Client: The target is a DUF4402 domain-containing protein from Pseudomonadota, possibly just one domain of it.

Target: MKSVVVALIALFTLHLAYNASSATTADISTHNSDQFYDINMEILVSGEITSKPRIILKVGGSGSIELSSDEDNYLIAVQTGSPQIESGEVLVPTSFDFTYETQGEAGKINTRMNLPLGQTVYLGSKTNMDGDVQLNASINVIAEAPKW

Starting antibody Fv, numbered sequentially along each chain: VH: DVQLQESGPSLVKPSQTLSLTCSVTGDSITSGYWSWIRKFPGNRLEYMGYVYDDGDIYYNPSLKSRISITRDTSKNQYYLDLNSVTTEDTATYYCANYFDGYWGQGTLVTVSA VL: DIVLTQSPATLSVTPGNSVSLSCRASQSVDKILHWYQQKSHESPRLLIKYASWKESGIPSRFRGRGRGTRFRLSINSVETEDFGMYFCQQSNINSATFGGGTKLEIK

This is the structural model for those sequences.
């Protein structure tokens, strides 16, 4: 299980995270900031992690990834705003659109939230049984885009 | 199964307020973003604004002094008020779900003396 | 504000031929660009979201691509049902704007 899923995750993650020549996320909307959002995610099907996508965005930027496997297709789009400070906590306005097709079924999860840095949010499917699809995500600020 | 329907007057006089209602079925307006968009003669589309899940609102800056978008979650409706209209506000007005791309059928509003 | 420029304004084509519609953004929008089709007397229909993701029920002859500032919608072997207006739209967390549209018409 891990070896096949890990290979697919690594290919998509490395492609998106380190494709600097075609990665518009590194070039998007640098509004007087050299900081980046490091967005780490997990896709779970029936409680089992099937993918760990990662998106690197300039602060206030937006990006999306598509992931495909034999029977599953996922789209994750993330749109961010500038950090806000509330009660000493840094919050990032973040919009998620998680669209999926798995084993002949399609679903969507979309929402906007103000994310505290480093906290994992859990976006669940509409069902709580076998075949449930969930997206876990966390966002952190980093000073420079990861090398490679 | 998500359906949006615009309702309101088809004729408004200059300087009056244009008021429209969007009725939504098949989804709750407390989930997702709900928008107003208009299409001018000549096929130009303009995004007017939207209301977020929690009731926060964004307005197109070009309309900011004249536009108000509100909602009533108990009726699953959201509303457009556009003040001080002129003939340049003649357009087909649509309500739409921001993420899923569901649109109402549109309502033509003519601003004429 | 982000300005989207669509070209050409009008594209005349004989059914069966393939076409490509262009949308250019005044600044990078990454992949946050969507394509809508609007036929006469109908509401716009979302075809493709996030540059390349086809919505359910959209024929395989439609394909989107692009990232950053340059985007294209391709229609292989145009069918008579495809004629109408095509709009690109960008969004970010606080705004959305539309391009001026391309009219696809029968030659």
């Amino acid at each position: 299980m891990k070896s096949v899923v890990v290979a697919l995750i690594a290919l998509f993650t490395l492609h998106l995270a380190y494709n600097a020549s075609s990665a518009t996320t590194a070039d998007i909307s640098t509004h007087n900031s050299d900081q980046f959002y490091d967005i780490n995610m997990e896709i779970l099907v029936s409680g089992e992690i099937t993918s760990k996508p990662r998106i690197i965005l300039k602060v206030g930027g937006s990006g999306s990834i598509e992931l495909s496997s034999d029977e599953d297709n996922y789209l994750i789009a993330v749109q961010t705003g500038s950090p806000q400070i509330e009660s000493g906590e840094v919050l990032v306005p973040t919009s998620f659109d998680f669209t999926y097709e798995t084993q002949g079924e399609a679903g969507k999860i979309n929402t906007r939230m103000n994310l505290p840095l480093g906290q994992t949010v859990y976006l669940g499917s509409k069902t709580n049984m076998d075949g449930d699809v969930q997206l876990n995500a966390s966002i952190n600020v980093i000073a420079e885009a990861p090398k490679w | 199964d998500v359906q949006l329907q615009e309702s309101g007057p088809s004729l408004v006089k200059p300087s009056q307020t244009l008021s429209l209602t969007c009725s939504v079925t098949g989804d709750s307006i407390t989930s997702g973003y709900w928008s107003w968009i208009r299409k001018f003669p000549g096929n130009r589309l303009e995004y007017m604004g939207y209301v977020y899940d929690d009731g926060d609102i964004y307005y197109n800056p070009s309309l900011k002094s004249r536009i108000s978008i509100t909602r009533d979650t108990s009726k699953n409706q959201y509303y457009l008020d556009l003040n001080s209209v002129t003939t340049e506000d003649t357009a087909t007005y649509y309500c739409a779900n921001y993420f899923d791309g569901y649109w109402g059928q549109g309502t033509l509003v003519t601003v004429s003396a | 504000d982000i300005v989207l420029t669509q070209s050409p304004a009008t594209l005349s084509v004989t059914p069966g031929n393939s076409v490509s519609l262009s949308c250019r953004a005044s600044q990078s929008v990454d992949k946050i660009l969507h394509w809508y089709q609007q036929k006469s007397h109908e509401s716009p229909r979302l075809l493709i979201k996030y540059a390349s993701w086809k919505e359910s029920g959209i024929p395989s002859r439609f394909r989107g691509r692009g990232r950053g500032t340059r985007f294209r919608l391709s229609i292989n072997s145009v069918e008579t049902e495809d004629f109408g207006m095509y709009f690109c739209q960008q969004s970010n967390i606080n705004s959305a704007t539309f391009g001026g549209g391309t009219k696809l018409e029968i030659k």

Where is the site?

Consultant: On the target's strands, including L75, Q79, D97, K108 and R112. Heavy-chain loops meet the stretch from K108 to R112, while the light chain covers L75 and its neighbors. All structures and binding outcomes here are predictions from modeled interfaces, not measurements.

Client: What happens with heavy-chain G to F at position 32 and Y to N at 52?

Consultant: The variant is predicted to bind far worse. Y52 originally rests against and hydrogen-bonds to target R112, while G32 grazes N110. No reliable pose emerges, so the cause is unresolved.

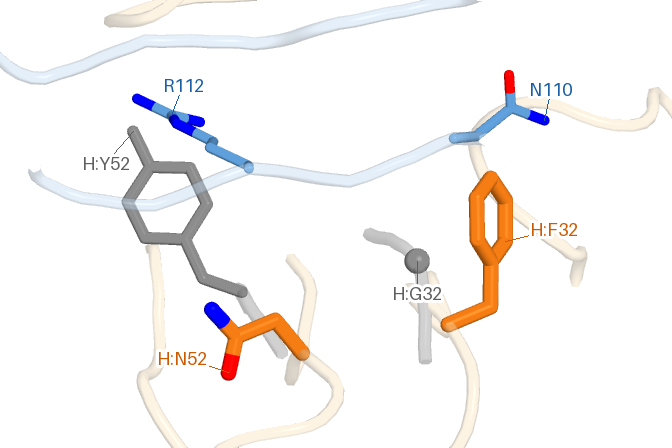
Heavy-chain Y to N at 52 and G to F at 32 near N110 and R112, with old side chains gray, new ones orange and target residues blue. These views use one predicted model apiece and draw its polar contacts as dashes; a bond that most other predictions lack is treated as absent in the text.

Client: And heavy-chain Y to F at position 98 and F to Y at 99, with light-chain Y to F at 50?

Consultant: Predicted binding is far worse, with no dependable pose. Light-chain Y50 loses the hydroxyl it needs to hydrogen-bond to target D97, but the heavy-chain replacements could also contribute.

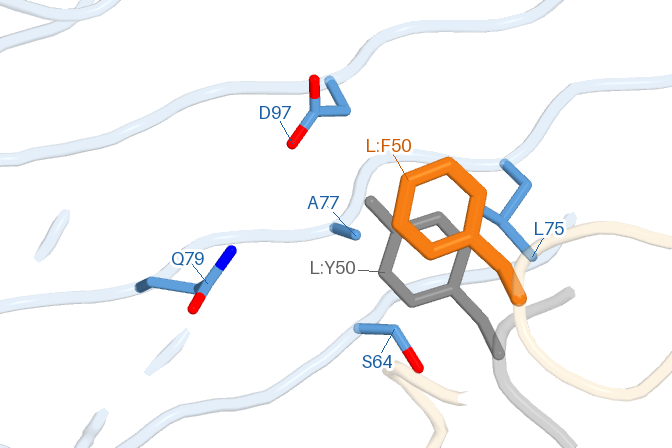
Light-chain Y to F at 50 beside L75, A77 and D97.

Client: Light-chain S to V at position 28 and S to T at 91?

Consultant: This is predicted to bind worse. Neither position gains or loses contacts. Heavy-chain Y52 and D53 lose hydrogen bonds to target R112 and T111, suggesting an indirect effect.

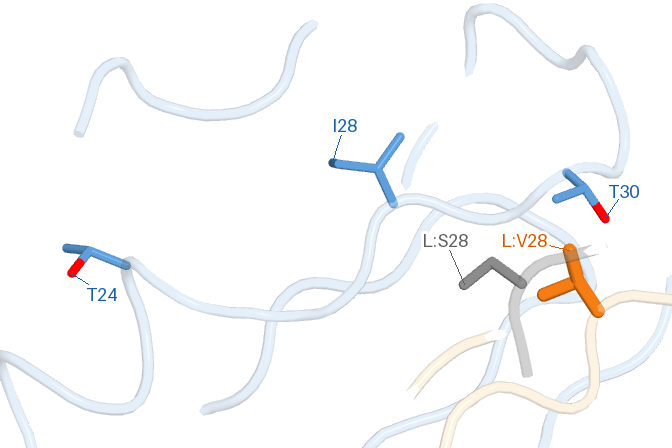
Light-chain S to V at 28, with target T24, I28 and T30.

Client: Heavy-chain Y to Q at position 98, with light-chain V to P at 29 and E to D at 55?

Consultant: Far worse binding is predicted, without a trustworthy pose. Shortening E55 might break its salt bridge with target K108, or proline might distort CDR-L1.

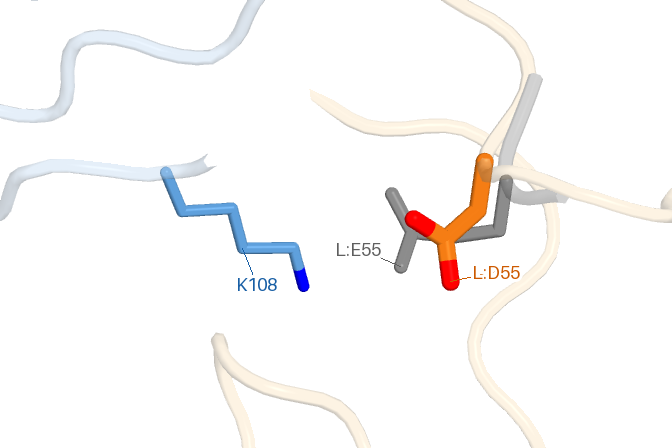
Light-chain E to D at 55 near K108, with the variant overlaid on the earlier pose.

Client: Heavy-chain Y to W at position 33 and F to I at 99, plus light-chain N to V at 92?

Consultant: This variant is predicted to bind better and becomes the incumbent. Heavy-chain Y33 lies against target R112 alone, whereas the broader W also covers S95, N110 and T111. I99 and V92 make less contact than their predecessors. The pose shifts, and heavy-chain D54 forms a salt bridge with R112. The larger ring plausibly helps, though its contribution is not isolated.

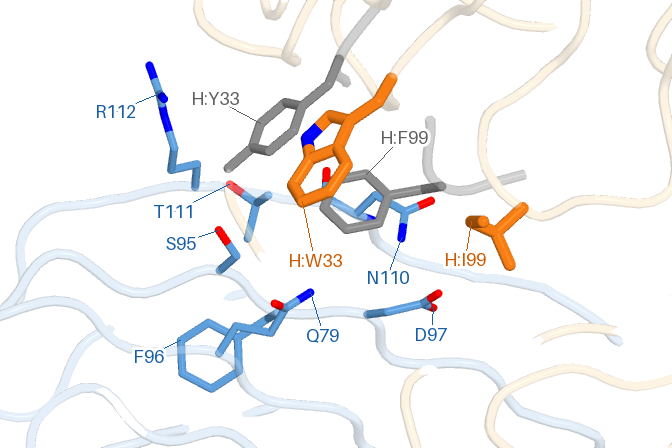
Heavy-chain Y to W at 33 and F to I at 99 among S95, D97, N110, T111 and R112.

Client: Heavy-chain D to N at position 53, with light-chain I to F at 32 and V to D at 92?

Consultant: Predicted binding is about the same, so the incumbent stays. N53 preserves hydrogen bonds to target T111 and the R112 backbone. F32 spreads beyond Q79 onto S62, G63 and A77, while position 92 stays peripheral. Gains and losses may cancel.

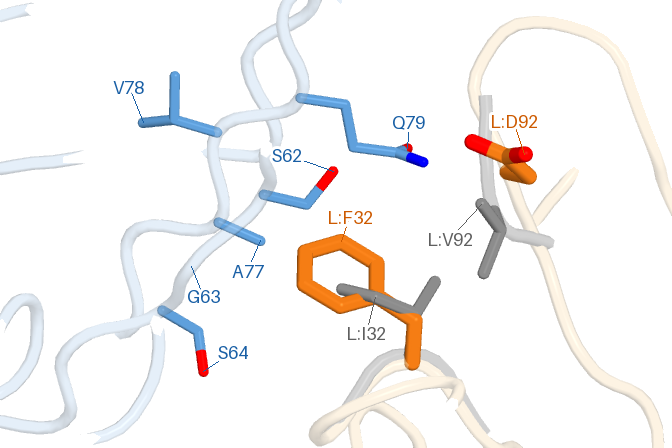
Light-chain I to F at 32 and V to D at 92 near S62, A77 and Q79, with the old binder overlaid on the new pose.

Client: Heavy-chain S to Y at position 31, with light-chain I to R at 32 and V to L at 92?

Consultant: The prediction is far worse binding, with no credible pose. The original residues skim target N110 or meet Q79. All the replacements are larger, so crowding is possible but unproven.

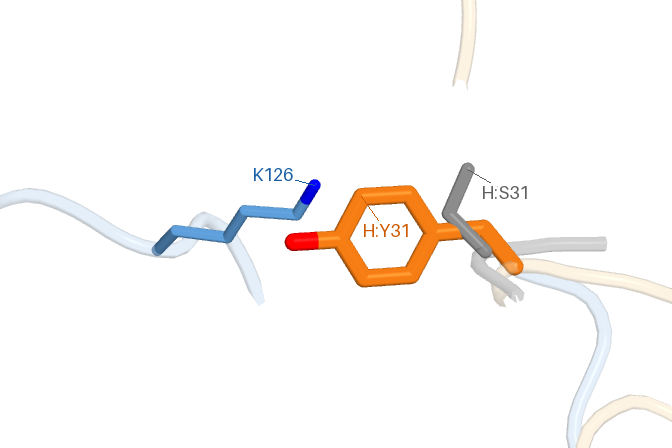
Heavy-chain S to Y at 31 near K126, with the variant overlaid on the earlier pose.

Client: Heavy-chain S to D at position 31 and D to S at 53?

Consultant: That pair is predicted to bind worse. Position 31 still only brushes target N110, while S53 loses the hydrogen bonds to T111 and the R112 backbone. Serine may be too short.

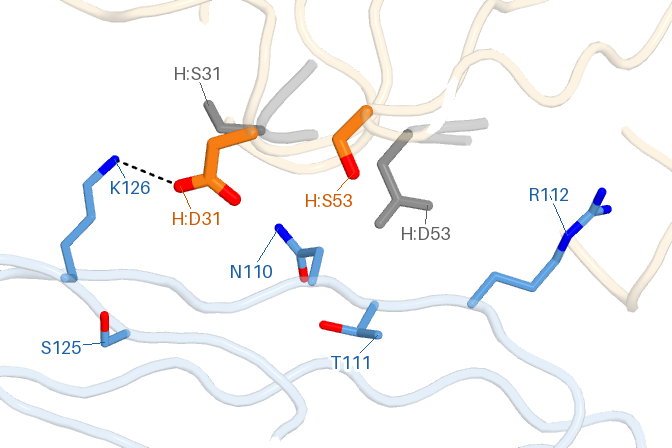
Heavy-chain D to S at 53 and S to D at 31 near N110, T111 and R112.

Client: Heavy-chain Y to N at position 52 and N to S at 97?

Consultant: Binding is expected to be far worse. Position 52 no longer rests on target R112, and position 97 loses its hydrogen bond to K108. An aromatic face suits arginine's flat, charged end, which may explain why both variants carrying N52 fare poorly.

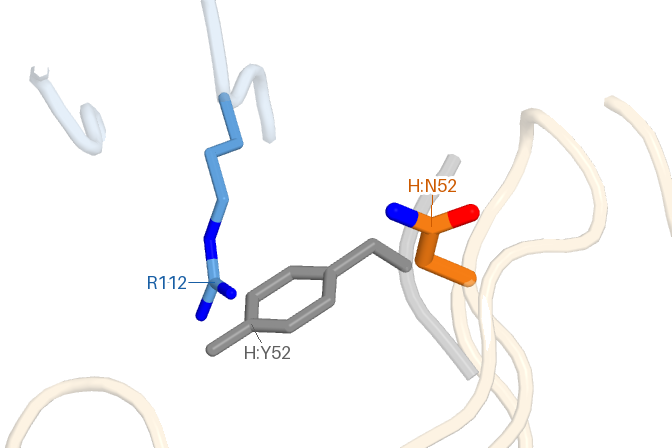
Heavy-chain Y to N at 52 beside R112.

Client: Light-chain I to F at position 32 and I to D at 93?

Consultant: Better binding is predicted, making this the incumbent. F32 again extends across target S62, G63, A77 and Q79. Position 93 loosens its hold on Q79, but light-chain V92 takes over the backbone hydrogen bond. The ring's coverage probably helps, although F32 brings no net gain with its earlier partners.

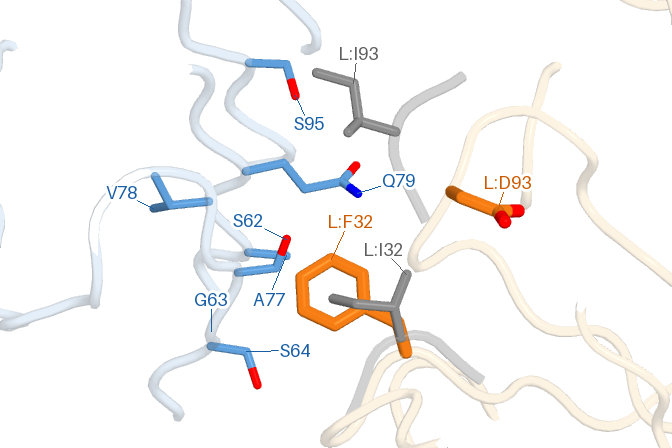
Light-chain I to F at 32 and I to D at 93 around S62, G63, A77 and Q79.

Client: Heavy-chain Y to F at position 52 and D to G at 56?

Consultant: Predicted binding hardly moves, and the incumbent stays. F52 still lies against target R112, while G56 gives up a salt bridge to it. Both the hydroxyl and this acid appear dispensable.

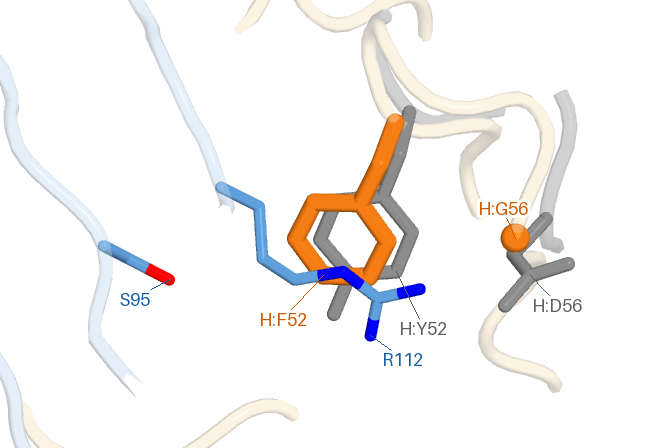
Heavy-chain Y to F at 52 and D to G at 56 near S95 and R112.

Client: Heavy-chain G to Q at position 32 and D to T at 53?

Consultant: This one is predicted to bind worse. Q32 merely grazes target K108, and T53 loses the hydrogen bond and close fit with T111. Like serine, threonine seems to lack the reach of D or N.

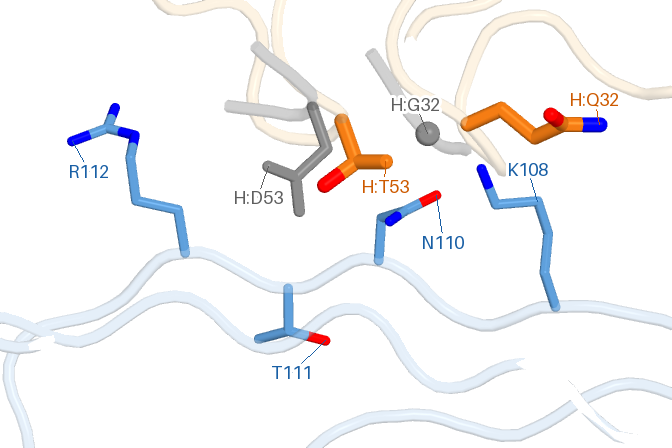
Heavy-chain D to T at 53 and G to Q at 32 near K108, N110 and T111.

Client: Light-chain K to T at position 49 and Y to F at 50?

Consultant: The variant is predicted to bind far worse. Framework position 49 loses its contact with target L75 and its hydrogen bond to T99. F50 stays in place but cannot hydrogen-bond to D97. Removing the like charge near K108 apparently does not compensate.

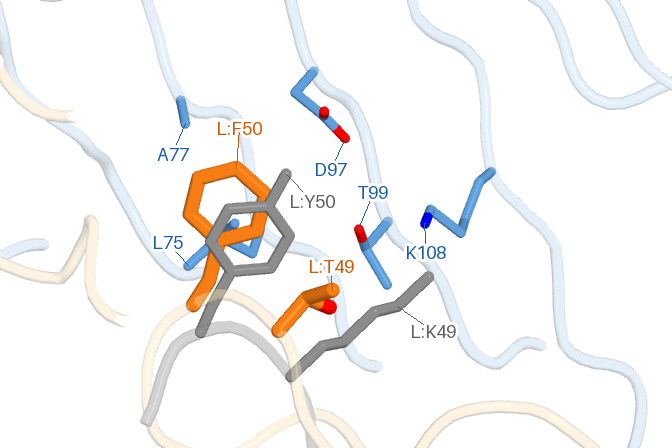
Light-chain Y to F at 50 and K to T at 49 beside L75, D97, T99 and K108.

Client: Heavy-chain D to E at position 54 and light-chain D to E at 30?

Consultant: Predicted binding is worse. Light-chain E30 settles against target S62, but heavy-chain E54 loses the R112 salt bridge. The charge is unchanged, so side-chain length probably matters.

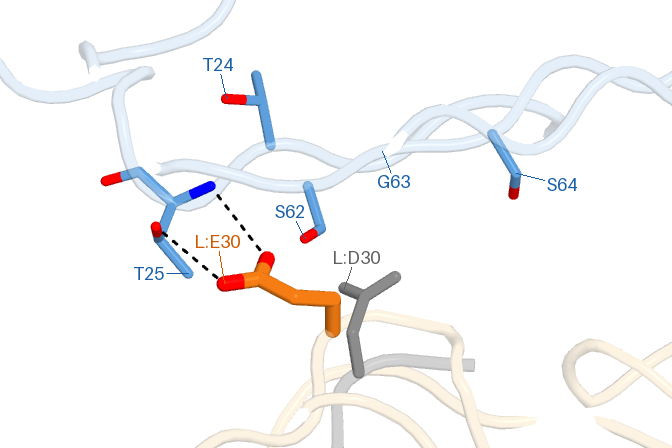
Light-chain D to E at 30 near S62, G63 and S64.

Client: Heavy-chain D to Y at position 100, with light-chain F to Y at 32 and K to I at 49?

Consultant: Far worse binding is expected. Y100 trades the salt bridge with target K108 for a hydrogen bond to D97. I49 keeps its nonpolar contacts but cannot hydrogen-bond to T99. These losses seem to outweigh Y32's new bonds to the backbone of G63 and V78.

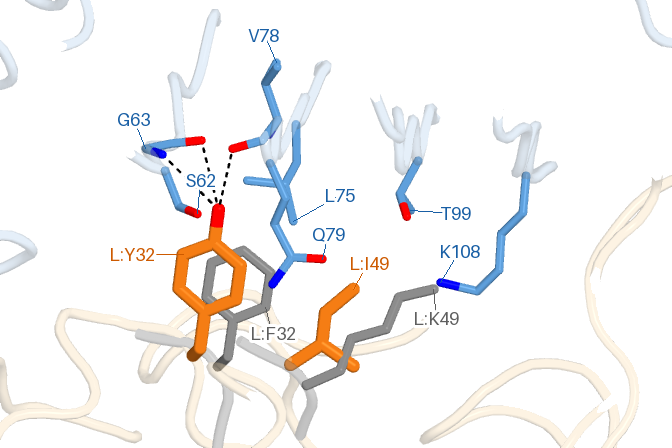
Light-chain F to Y at 32 and K to I at 49 near G63, L75, V78 and T99.

Client: Light-chain S to T at position 52 and S to N at 56?

Consultant: Predicted binding is essentially unchanged, so neither is kept. T52 retains a hydroxyl and the hydrogen bond to target E66, while position 56 loses only a glancing contact with E101.

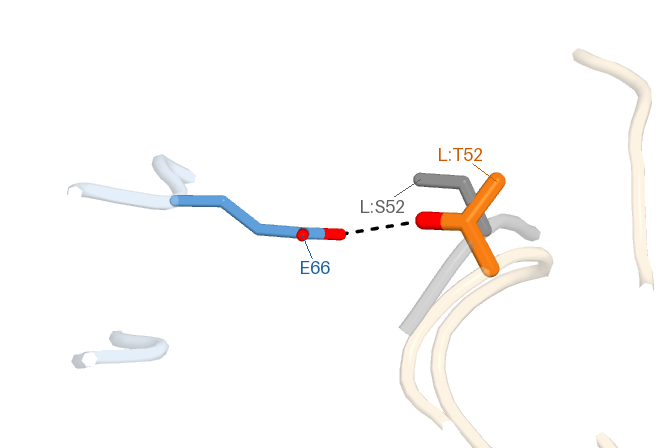
Light-chain S to T at 52 beside E66.

Client: Heavy-chain Y to W at position 52 and light-chain A to P at 96?

Consultant: This variant is predicted to bind better and takes over as incumbent. W52 keeps target R112 and also reaches S95. Position 96 has no lasting contact before or after, but light-chain D93 and N94 gain hydrogen bonds to Q79, replacing V92's. The wider ring, a stiffer CDR-L3 or both could be responsible.

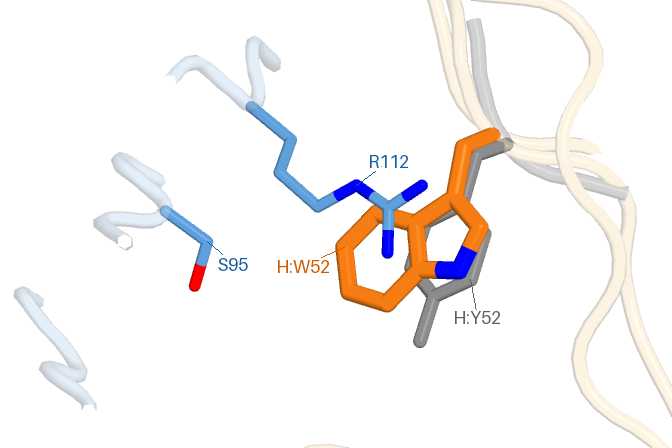
Heavy-chain Y to W at 52 against S95 and R112.

Client: Which design is best overall?

Consultant: That last incumbent, which has a confidently modeled interface and is predicted to bind far better than the start. It carries heavy-chain W33, W52 and I99, and light-chain F32, V92, D93 and P96.

Final sequence: VH: DVQLQESGPSLVKPSQTLSLTCSVTGDSITSGWWSWIRKFPGNRLEYMGYVWDDGDIYYNPSLKSRISITRDTSKNQYYLDLNSVTTEDTATYYCANYIDGYWGQGTLVTVSA VL: DIVLTQSPATLSVTPGNSVSLSCRASQSVDKFLHWYQQKSHESPRLLIKYASWKESGIPSRFRGRGRGTRFRLSINSVETEDFGMYFCQQSVDNSPTFGGGTKLEIK

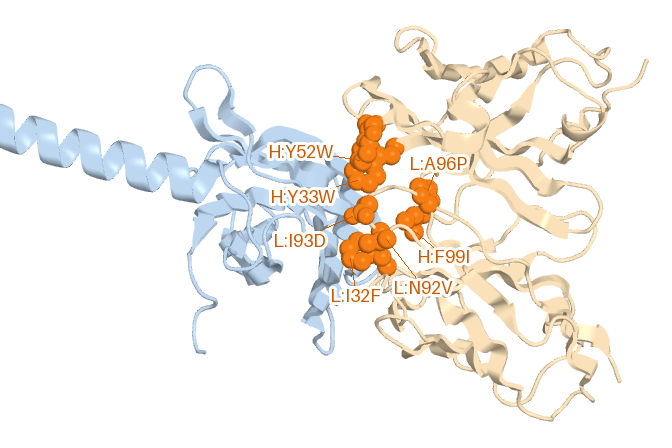
The final complex, with the target pale blue, the binder pale orange and side chains differing from the start as orange spheres.

Client: What does this target want from a binder?

Consultant: On the heavy chain, the predictions favor broad aromatics at 33 and 52, covering the target around S95 and R112. They also favor D or N at 53 for T111, and D at 54 and 100 for R112 and K108.

On the light chain, they favor F32 over the patch from S62 to Q79, K49 bonding to T99, Y50 bonding to D97, and a hydroxyl at 52 for E66. W53, never varied, covers the surface around L75, and the CDR-L3 backbone holds Q79.

They disfavor N at heavy-chain 52, S or T at 53, lengthening D54, replacing D100, and removing the polar tips of light-chain K49 and Y50. Because the replacements always come in groups, each preference is an inference.